# Editing a nanobody against a Nostocaceae DUF4351 domain-containing protein

Target sequence: MHIVTNWMEEGIEQGRRQGFELGINRGIEREKKLIVHLIKKKLGTIDAELETQIISLNLNVVERLAEATFDFSTVEDLRNWLDNL

Starting nanobody: EVQLLESGGGLVQAGDSLRLSCAASGRTSSIKTMGWFRQAPGKEREFVAAIRLSDGSTYYADSVKGRFTISRDNAKNTVYLQMNSLKPEDTAIYYCAATLVPPRNGAADDGLYAYWGQGTQVTVSS

The predicted pose of the binder on its target:
């Protein structure tokens, strides 16, 4: 019989926290990528710099962008929105 | 990818000064603003100061105006936070941060900052 020690219990709990945080971060990144995809469907191709700038923002800012995109007509509207943050 | 490395933290007495440095490396040409945030134990992370790299415009939290000065060295992609007249309430971990968007209104909004350093401890004893 093998008794689990405190260092093993600490390692298991640390692994569980890391896995939970990894799952949340993957969900955030997937949501941001979905929002970028929808922007591209509305506005057409956007350059890599704009995409990188959008992905770099916290999720709540990207969600505000998603809502604002309903009012965009051109990629320039997107640039102006980002420039006025 | 951008990496930010803070230095200059330590333990000082109330009234003392410290200078923090933050060196940016990697794809630094994409950085638009660099700034400092701090977090005391049990408190929310709060904005301290920022400098826009395009024109040198500076922004300060009210709690540090007149005591702290943010500056930059364009040649080294390094920003500095000169902290004078330190108080025990300035005790915190200080984080350097950088944006890829050019904030005009949101320099204090931590949601705009893409890259963060690991932080440097500043402790001000009374």
């Amino acid at each position: 019989m093998h008794i689990v020690t405190n260092w093993m219990e600490e390692g298991i709990e640390q692994g569980r926290r890391q896995g939970f945080e990894l799952g949340i971060n993957r969900g955030i990144e997937r949501e941001k990528k979905l929002i970028v995809h929808l922007i591209k469907k509305k506005l057409g191709t956007i350059d890599a710099e704009l995409e990188t700038q959008i992905i770099s923002l916290n999720l709540n800012v990207v969600e505000r962008l998603a809502e604002a995109t309903f009012d965009f007509s051109t990629v320039e509207d997107l640039r102006n929105w980002l420039d006025n943050l | 990818e951008v990496q930010l490395l803070e230095s200059g933290g330590g333990l000082v007495q109330a009234g003392d000064s410290l200078r923090l440095s933050c060196a940016a490396s990697g794809r630094t040409s994409s950085i638009k603003t660099m700034g400092w945030f701090r977090q005391a134990p049990g408190k929310e992370r709060e904005f301290v100061a920022a400098i826009r790299l395009s024109d040198g415009s500076t922004y300060y939290a009210d709690s540090v105006k007149g005591r702290f000065t943010i500056s930059r060295d364009n040649a080294k992609n390094t920003v500095y936070l000169q902290m004078n007249s330190l108080k025990p309430e300035d005790t915190a971990i200080y984080y350097c941060a950088a944006t890829l968007v050019p904030p005009r209104n949101g320099a204090a909004d931590d949601g705009l900052y893409a890259y963060w350093g690991q932080g440097t401890q500043v402790t001000v004893s009374s």

The nanobody met its target, a DUF4351 domain-containing protein, through CDR3. Binder Leu100, Val101 and Ala114 lay against target Gln53, Ser56 and Leu57, while binder Pro102, Arg104 and Asn105 engaged the target's C-terminal Asp83, Asn84 and Leu85. Binder Asp109 paired with target Arg64, Gly111 hydrogen-bonded to target Asn58, and Leu112 rested on target Leu57, Val61 and Leu85.

Numbering is sequential along each chain, not by an antibody scheme, and all edits are in the nanobody. The structures and binding effects are a model's presumably reasonable guesses, not measurements.

## P103I

Under P103I, predicted affinity went up. Both side chains only grazed target Leu85, so contacts do not explain the gain; removing proline may have freed CDR3 to settle differently. This became the working design, in which binder Lys32 paired with target Glu49, Asp109 merely brushed target Val61, and Leu112 rested on target Val61 and Leu85.

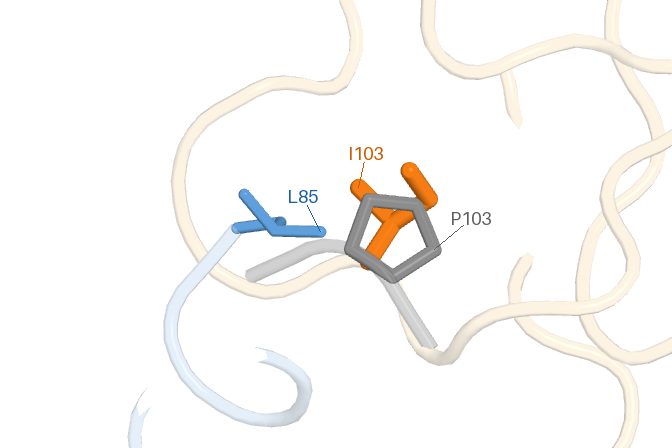
P103I beside target Leu85, with the old side chain gray, the new one orange and target residues blue. Throughout, dashed lines are the polar contacts of just the one model drawn; the text counts only contacts that most of the models share.

## L100F

Swapped into the working design, L100F severely impaired predicted binding. The backbone hydrogen bond to target Gln53 survived, but the ring lay on Thr52 and Gln53 instead of Ser56. Binder Val101 lost its packing on Gln53, although Leu112 gained target Leu57. The ring probably fitted this helix surface less well than leucine.

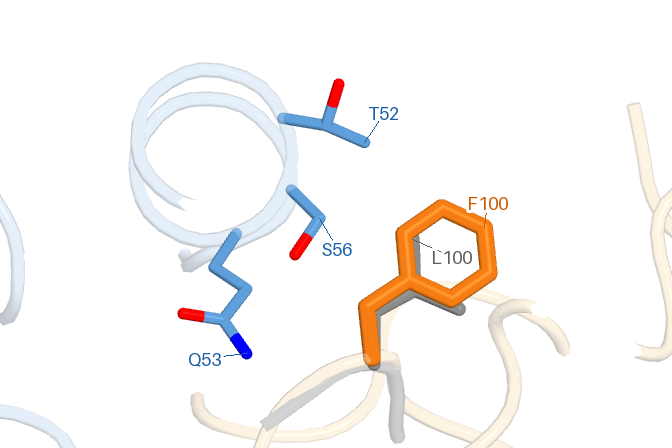
L100F with target Thr52, Gln53 and Ser56.

## L112F

The binder was altered by L112F, and its modelled grip loosened. Phenylalanine kept target Val61 and Leu85 and added Leu57. Touching more of this hydrophobic patch did not help, suggesting that shape mattered more than coverage.

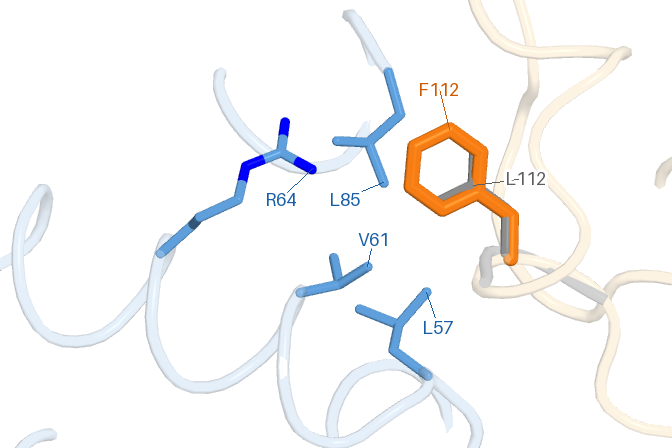
L112F with target Leu57, Val61, Arg64 and Leu85.

## R104I/L112I

According to the prediction, R104I/L112I bound far worse than the working design. Arg104 had hydrogen-bonded to target Asn84 and the Leu85 backbone; isoleucine held neither. Ile112 traded target Val61 and Leu85 for Leu57. Binder Asn105 also lost its hydrogen bonds and Val101 its contact with Leu57. Ile103 gained target Leu82 and Asp83, but the pair had undone the hydrogen bonding to the target's tail.

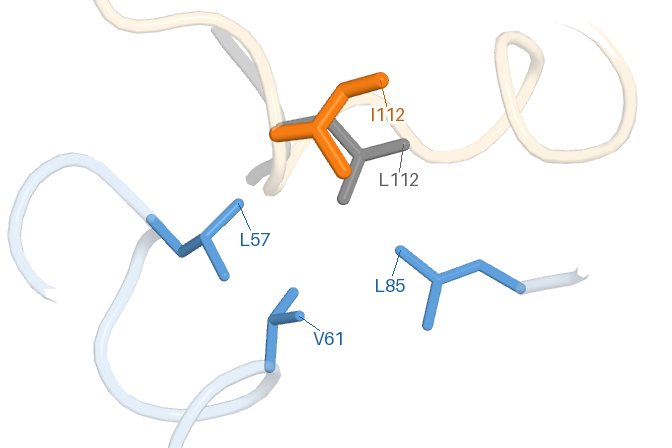
L112I with target Leu57, Val61 and Leu85.

## K32D/D109S

Under K32D/D109S, predicted affinity fell sharply, and the model could not place the binder reliably. Aspartate at CDR1 position 32 would be expected to repel target Glu49, the lysine's former partner, while Ser109 removed an acid near target Arg64. Either could have contributed.

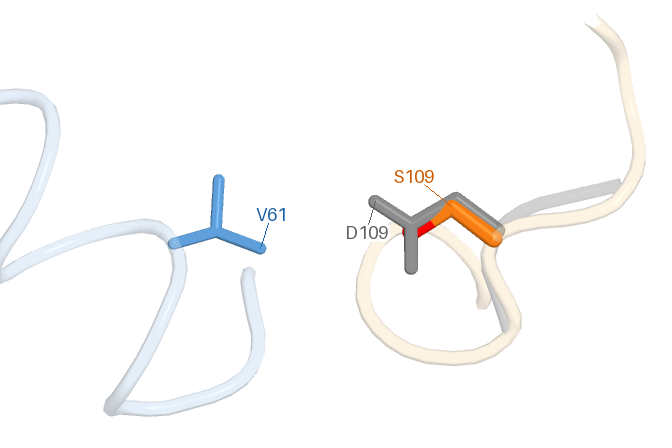
D109S laid onto the earlier design's pose, beside target Val61.

## G111Q

Introducing G111Q greatly weakened predicted binding. Glycine's backbone hydrogen bond to the backbone of target Asn58 gave way to simple packing on that residue. This close approach to the target's loop may leave little room for a side chain.

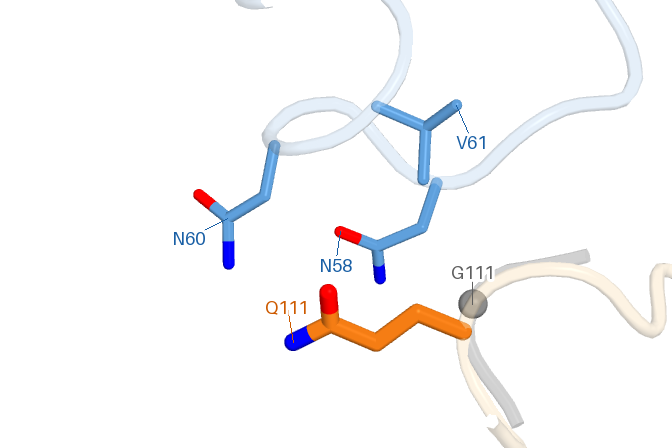
G111Q with target Asn58, Asn60 and Val61.

## N105T/G111A

With N105T/G111A, the modelled grip loosened greatly. Thr105 kept the backbone bond to target Leu85 but lost asparagine's hydrogen bond to the Asn84 backbone. Ala111 retained its bond to target Asn58 and added packing there. The lost amide and the added methyl were both plausible causes.

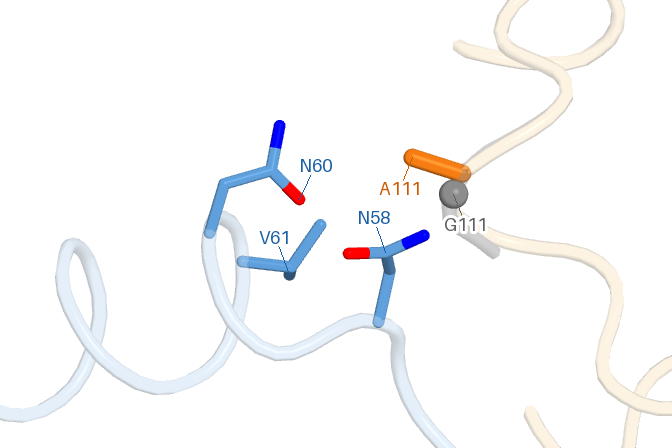
G111A with target Asn58, Asn60 and Val61.

## N105M/L112V

The N105M/L112V variant was predicted to bind far worse. Methionine, lacking a side-chain donor, lost the bond to target Asn84 while keeping the backbone bond to Leu85. The shorter Val112 kept target Leu85 but exchanged Val61 for Leu57. Their shares of the loss could not be separated.

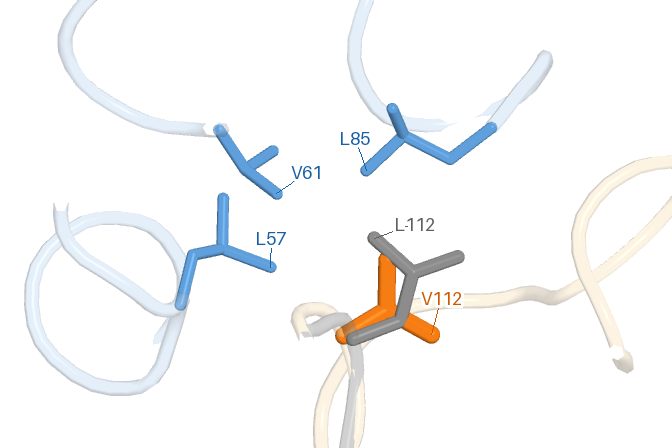
L112V with target Leu57, Val61 and Leu85.

## L100N/G111L

Under L100N/G111L, computed affinity dropped steeply. No dependable binding arrangement emerged, so new contacts could not be read. A polar amide had replaced the leucine covering target Ser56, and a bulky side chain had replaced the glycine against target Asn58; both may have hurt.

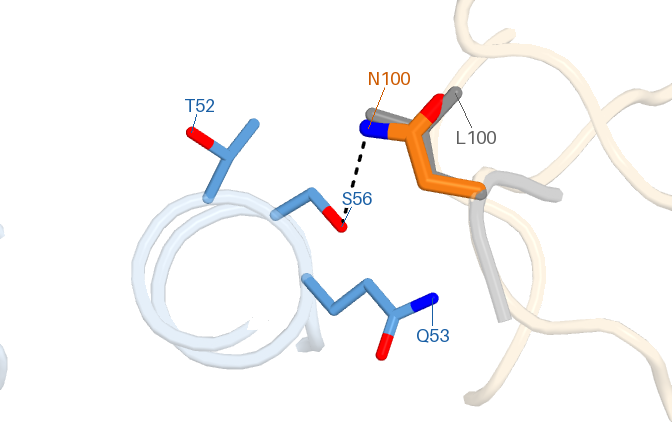
L100N with target Thr52, Gln53 and Ser56.

## D109R

Placed in the working design, D109R badly impaired predicted binding, leaving the binder's position uncertain. Asp109 had only brushed target Val61, but target Arg64 lay nearby. Repulsion between the arginines is a reasonable inference.

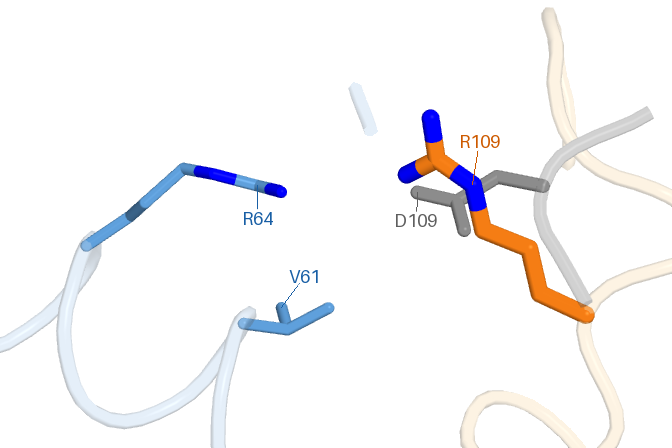
D109R with target Val61 and Arg64.

## A114S

The binder received A114S, and its predicted hold became much weaker. Serine kept alanine's packing on target Ser56 and added hydrogen bonds to that residue, including its backbone. The contacts alone do not explain the loss; perhaps those bonds did not repay stripping water from the hydroxyl.

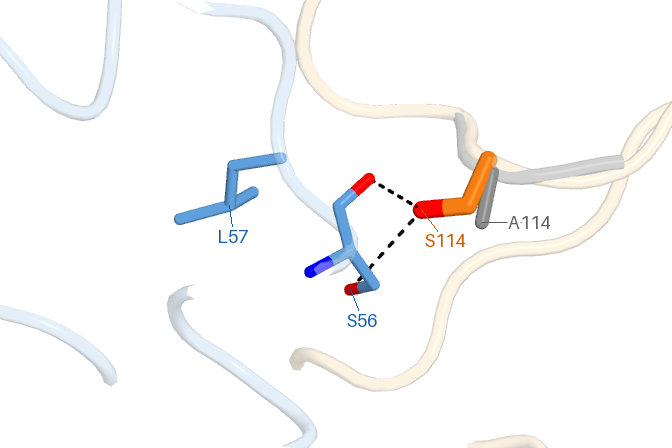
A114S with target Ser56 and Leu57.

## S30R/D109E

According to the prediction, S30R/D109E bound better than the working design. Where Asp109 had skimmed target Val61, the longer glutamate formed a salt bridge with Arg64. In CDR1, Ser30 had made no lasting contact, and arginine just reached target Thr52. The salt bridge is an attractive explanation, but neither edit was tested alone. Both were carried forward.

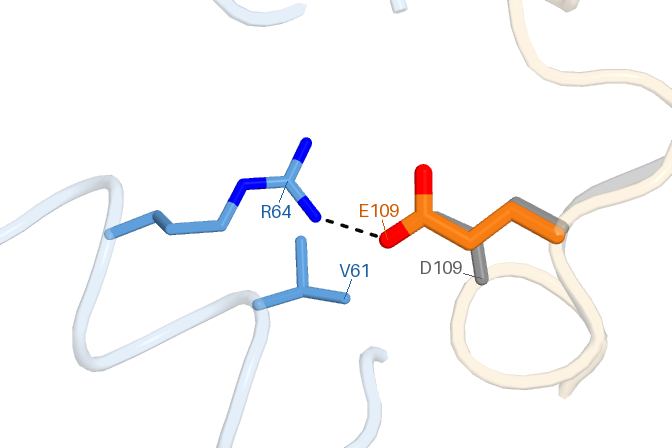
D109E with target Val61 and Arg64.

## L112I

Under L112I alone, predicted affinity went down. Isoleucine kept target Leu85 but exchanged Val61 for Leu57, as valine had. Branching close to the backbone probably suited this patch less well than leucine's shape.

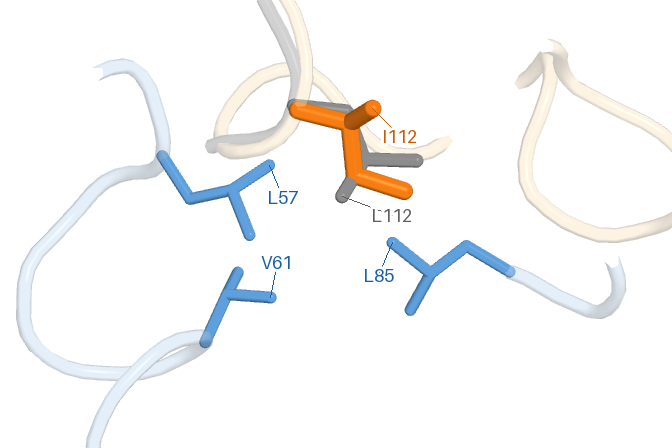
L112I with target Leu57, Val61 and Leu85.

## I103M

Swapping in I103M greatly reduced predicted binding. Methionine grazed target Asp83 as well as Leu85, and binder Arg104 gained packing on Asp83. These contacts do not account for the drop, which might reflect a change in the loop's preferred shape.

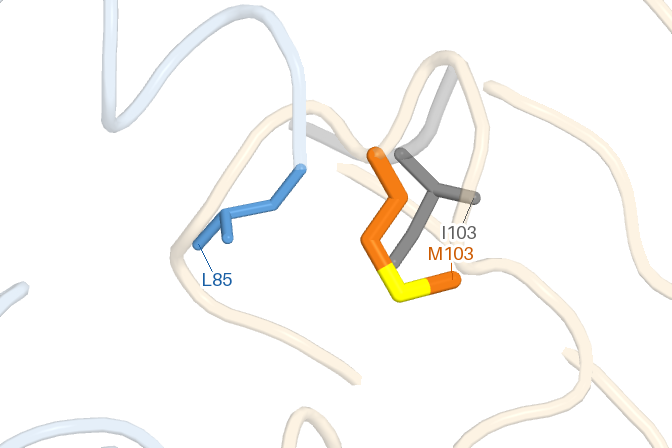
I103M beside target Leu85.

## L100F/N105Y

The binder was altered by L100F/N105Y, and its modelled grip loosened. Phe100 kept target Ser56 and the bond to Gln53, and added Thr52. Tyr105 kept the backbone bond to target Leu85 but replaced the hydrogen bond to Asn84 with packing. The loss was milder than for L100F alone, but the working design had changed, so tyrosine cannot be credited.

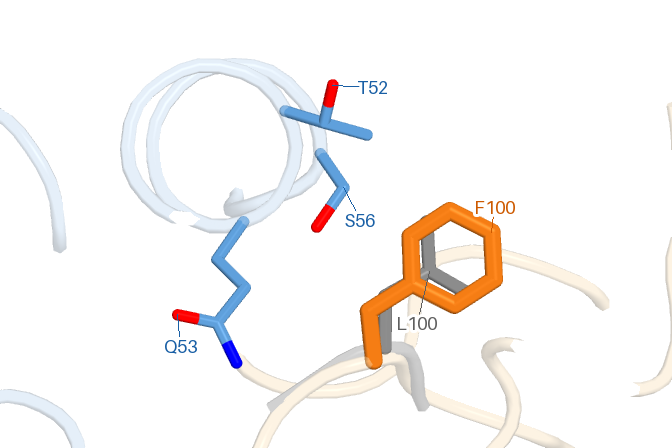
L100F with target Thr52, Gln53 and Ser56.

## T99S

The T99S variant was predicted to bind better and became the working design. Neither residue held a contact with the target, and binder Val101 lost its packing on target Leu85. The gain was presumably indirect, perhaps arising at the base of CDR3.

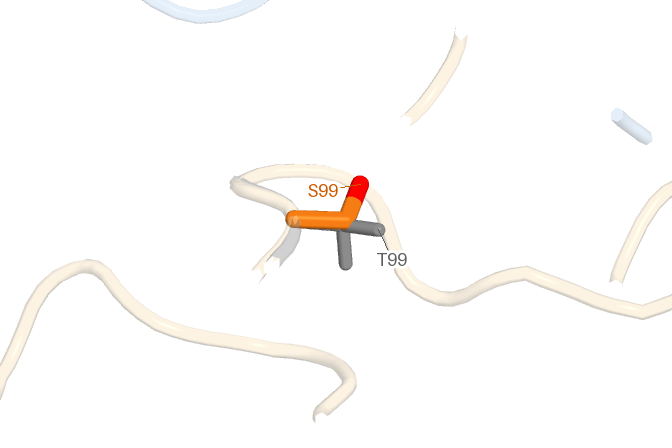
T99S, with no target residue close enough to be drawn.

## G111S

Under G111S, predicted affinity fell sharply. Serine kept the backbone bond to target Asn58 and added packing, as alanine had. Keeping that bond was therefore insufficient, suggesting that the position needed glycine's small size or its freedom of backbone angles.

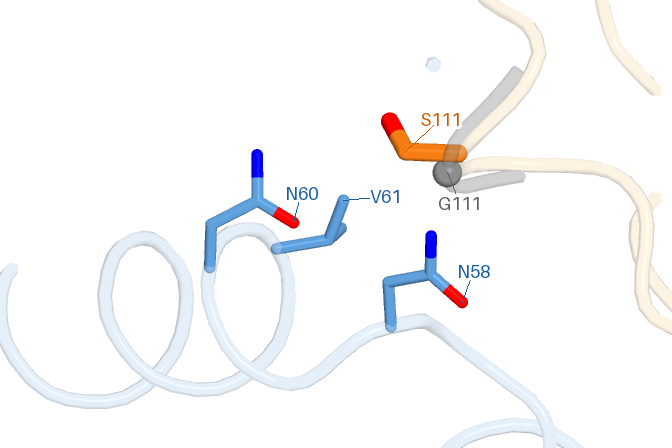
G111S with target Asn58, Asn60 and Val61.

## The resulting design

The best design combined S30R/T99S/P103I/D109E. It was predicted to bind far better than the starting nanobody, with a confidently modelled interface.

Its sequence: EVQLLESGGGLVQAGDSLRLSCAASGRTSRIKTMGWFRQAPGKEREFVAAIRLSDGSTYYADSVKGRFTISRDNAKNTVYLQMNSLKPEDTAIYYCAASLVPIRNGAAEDGLYAYWGQGTQVTVSS

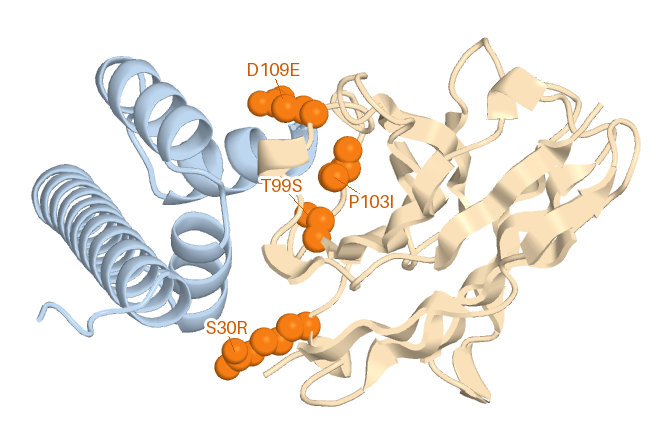
The final complex, with the target pale blue, the binder pale orange and side chains differing from the start as orange spheres.

## What the target wants

The predictions favor a CDR3 that follows the target's surface closely. Binder Leu100, Val101 and Ala114 supplied modest nonpolar side chains around target Gln53, Ser56 and Leu57, while Leu112 fitted target Val61 and Leu85. Gly111 allowed backbone pairing with target Asn58. Binder Pro102, Arg104 and Asn105 held the target's tail, though edits at 104 and 105 were only tested alongside others.

They also favor complementary charges: an acid at binder position 109 facing target Arg64, and lysine at 32 facing target Glu49. Glu109 arrived with Arg30, which ended up against target Thr52. Ser99 and Ile103 were preferred despite little or no target contact.

The predictions argue against any side chain at 111, phenylalanine at 100 or 112, isoleucine or probably valine at 112, serine at 114, methionine at 103, and reversing those charges. Added contacts repeatedly accompanied weaker predicted binding, so fit appeared to matter more than touching more of the target.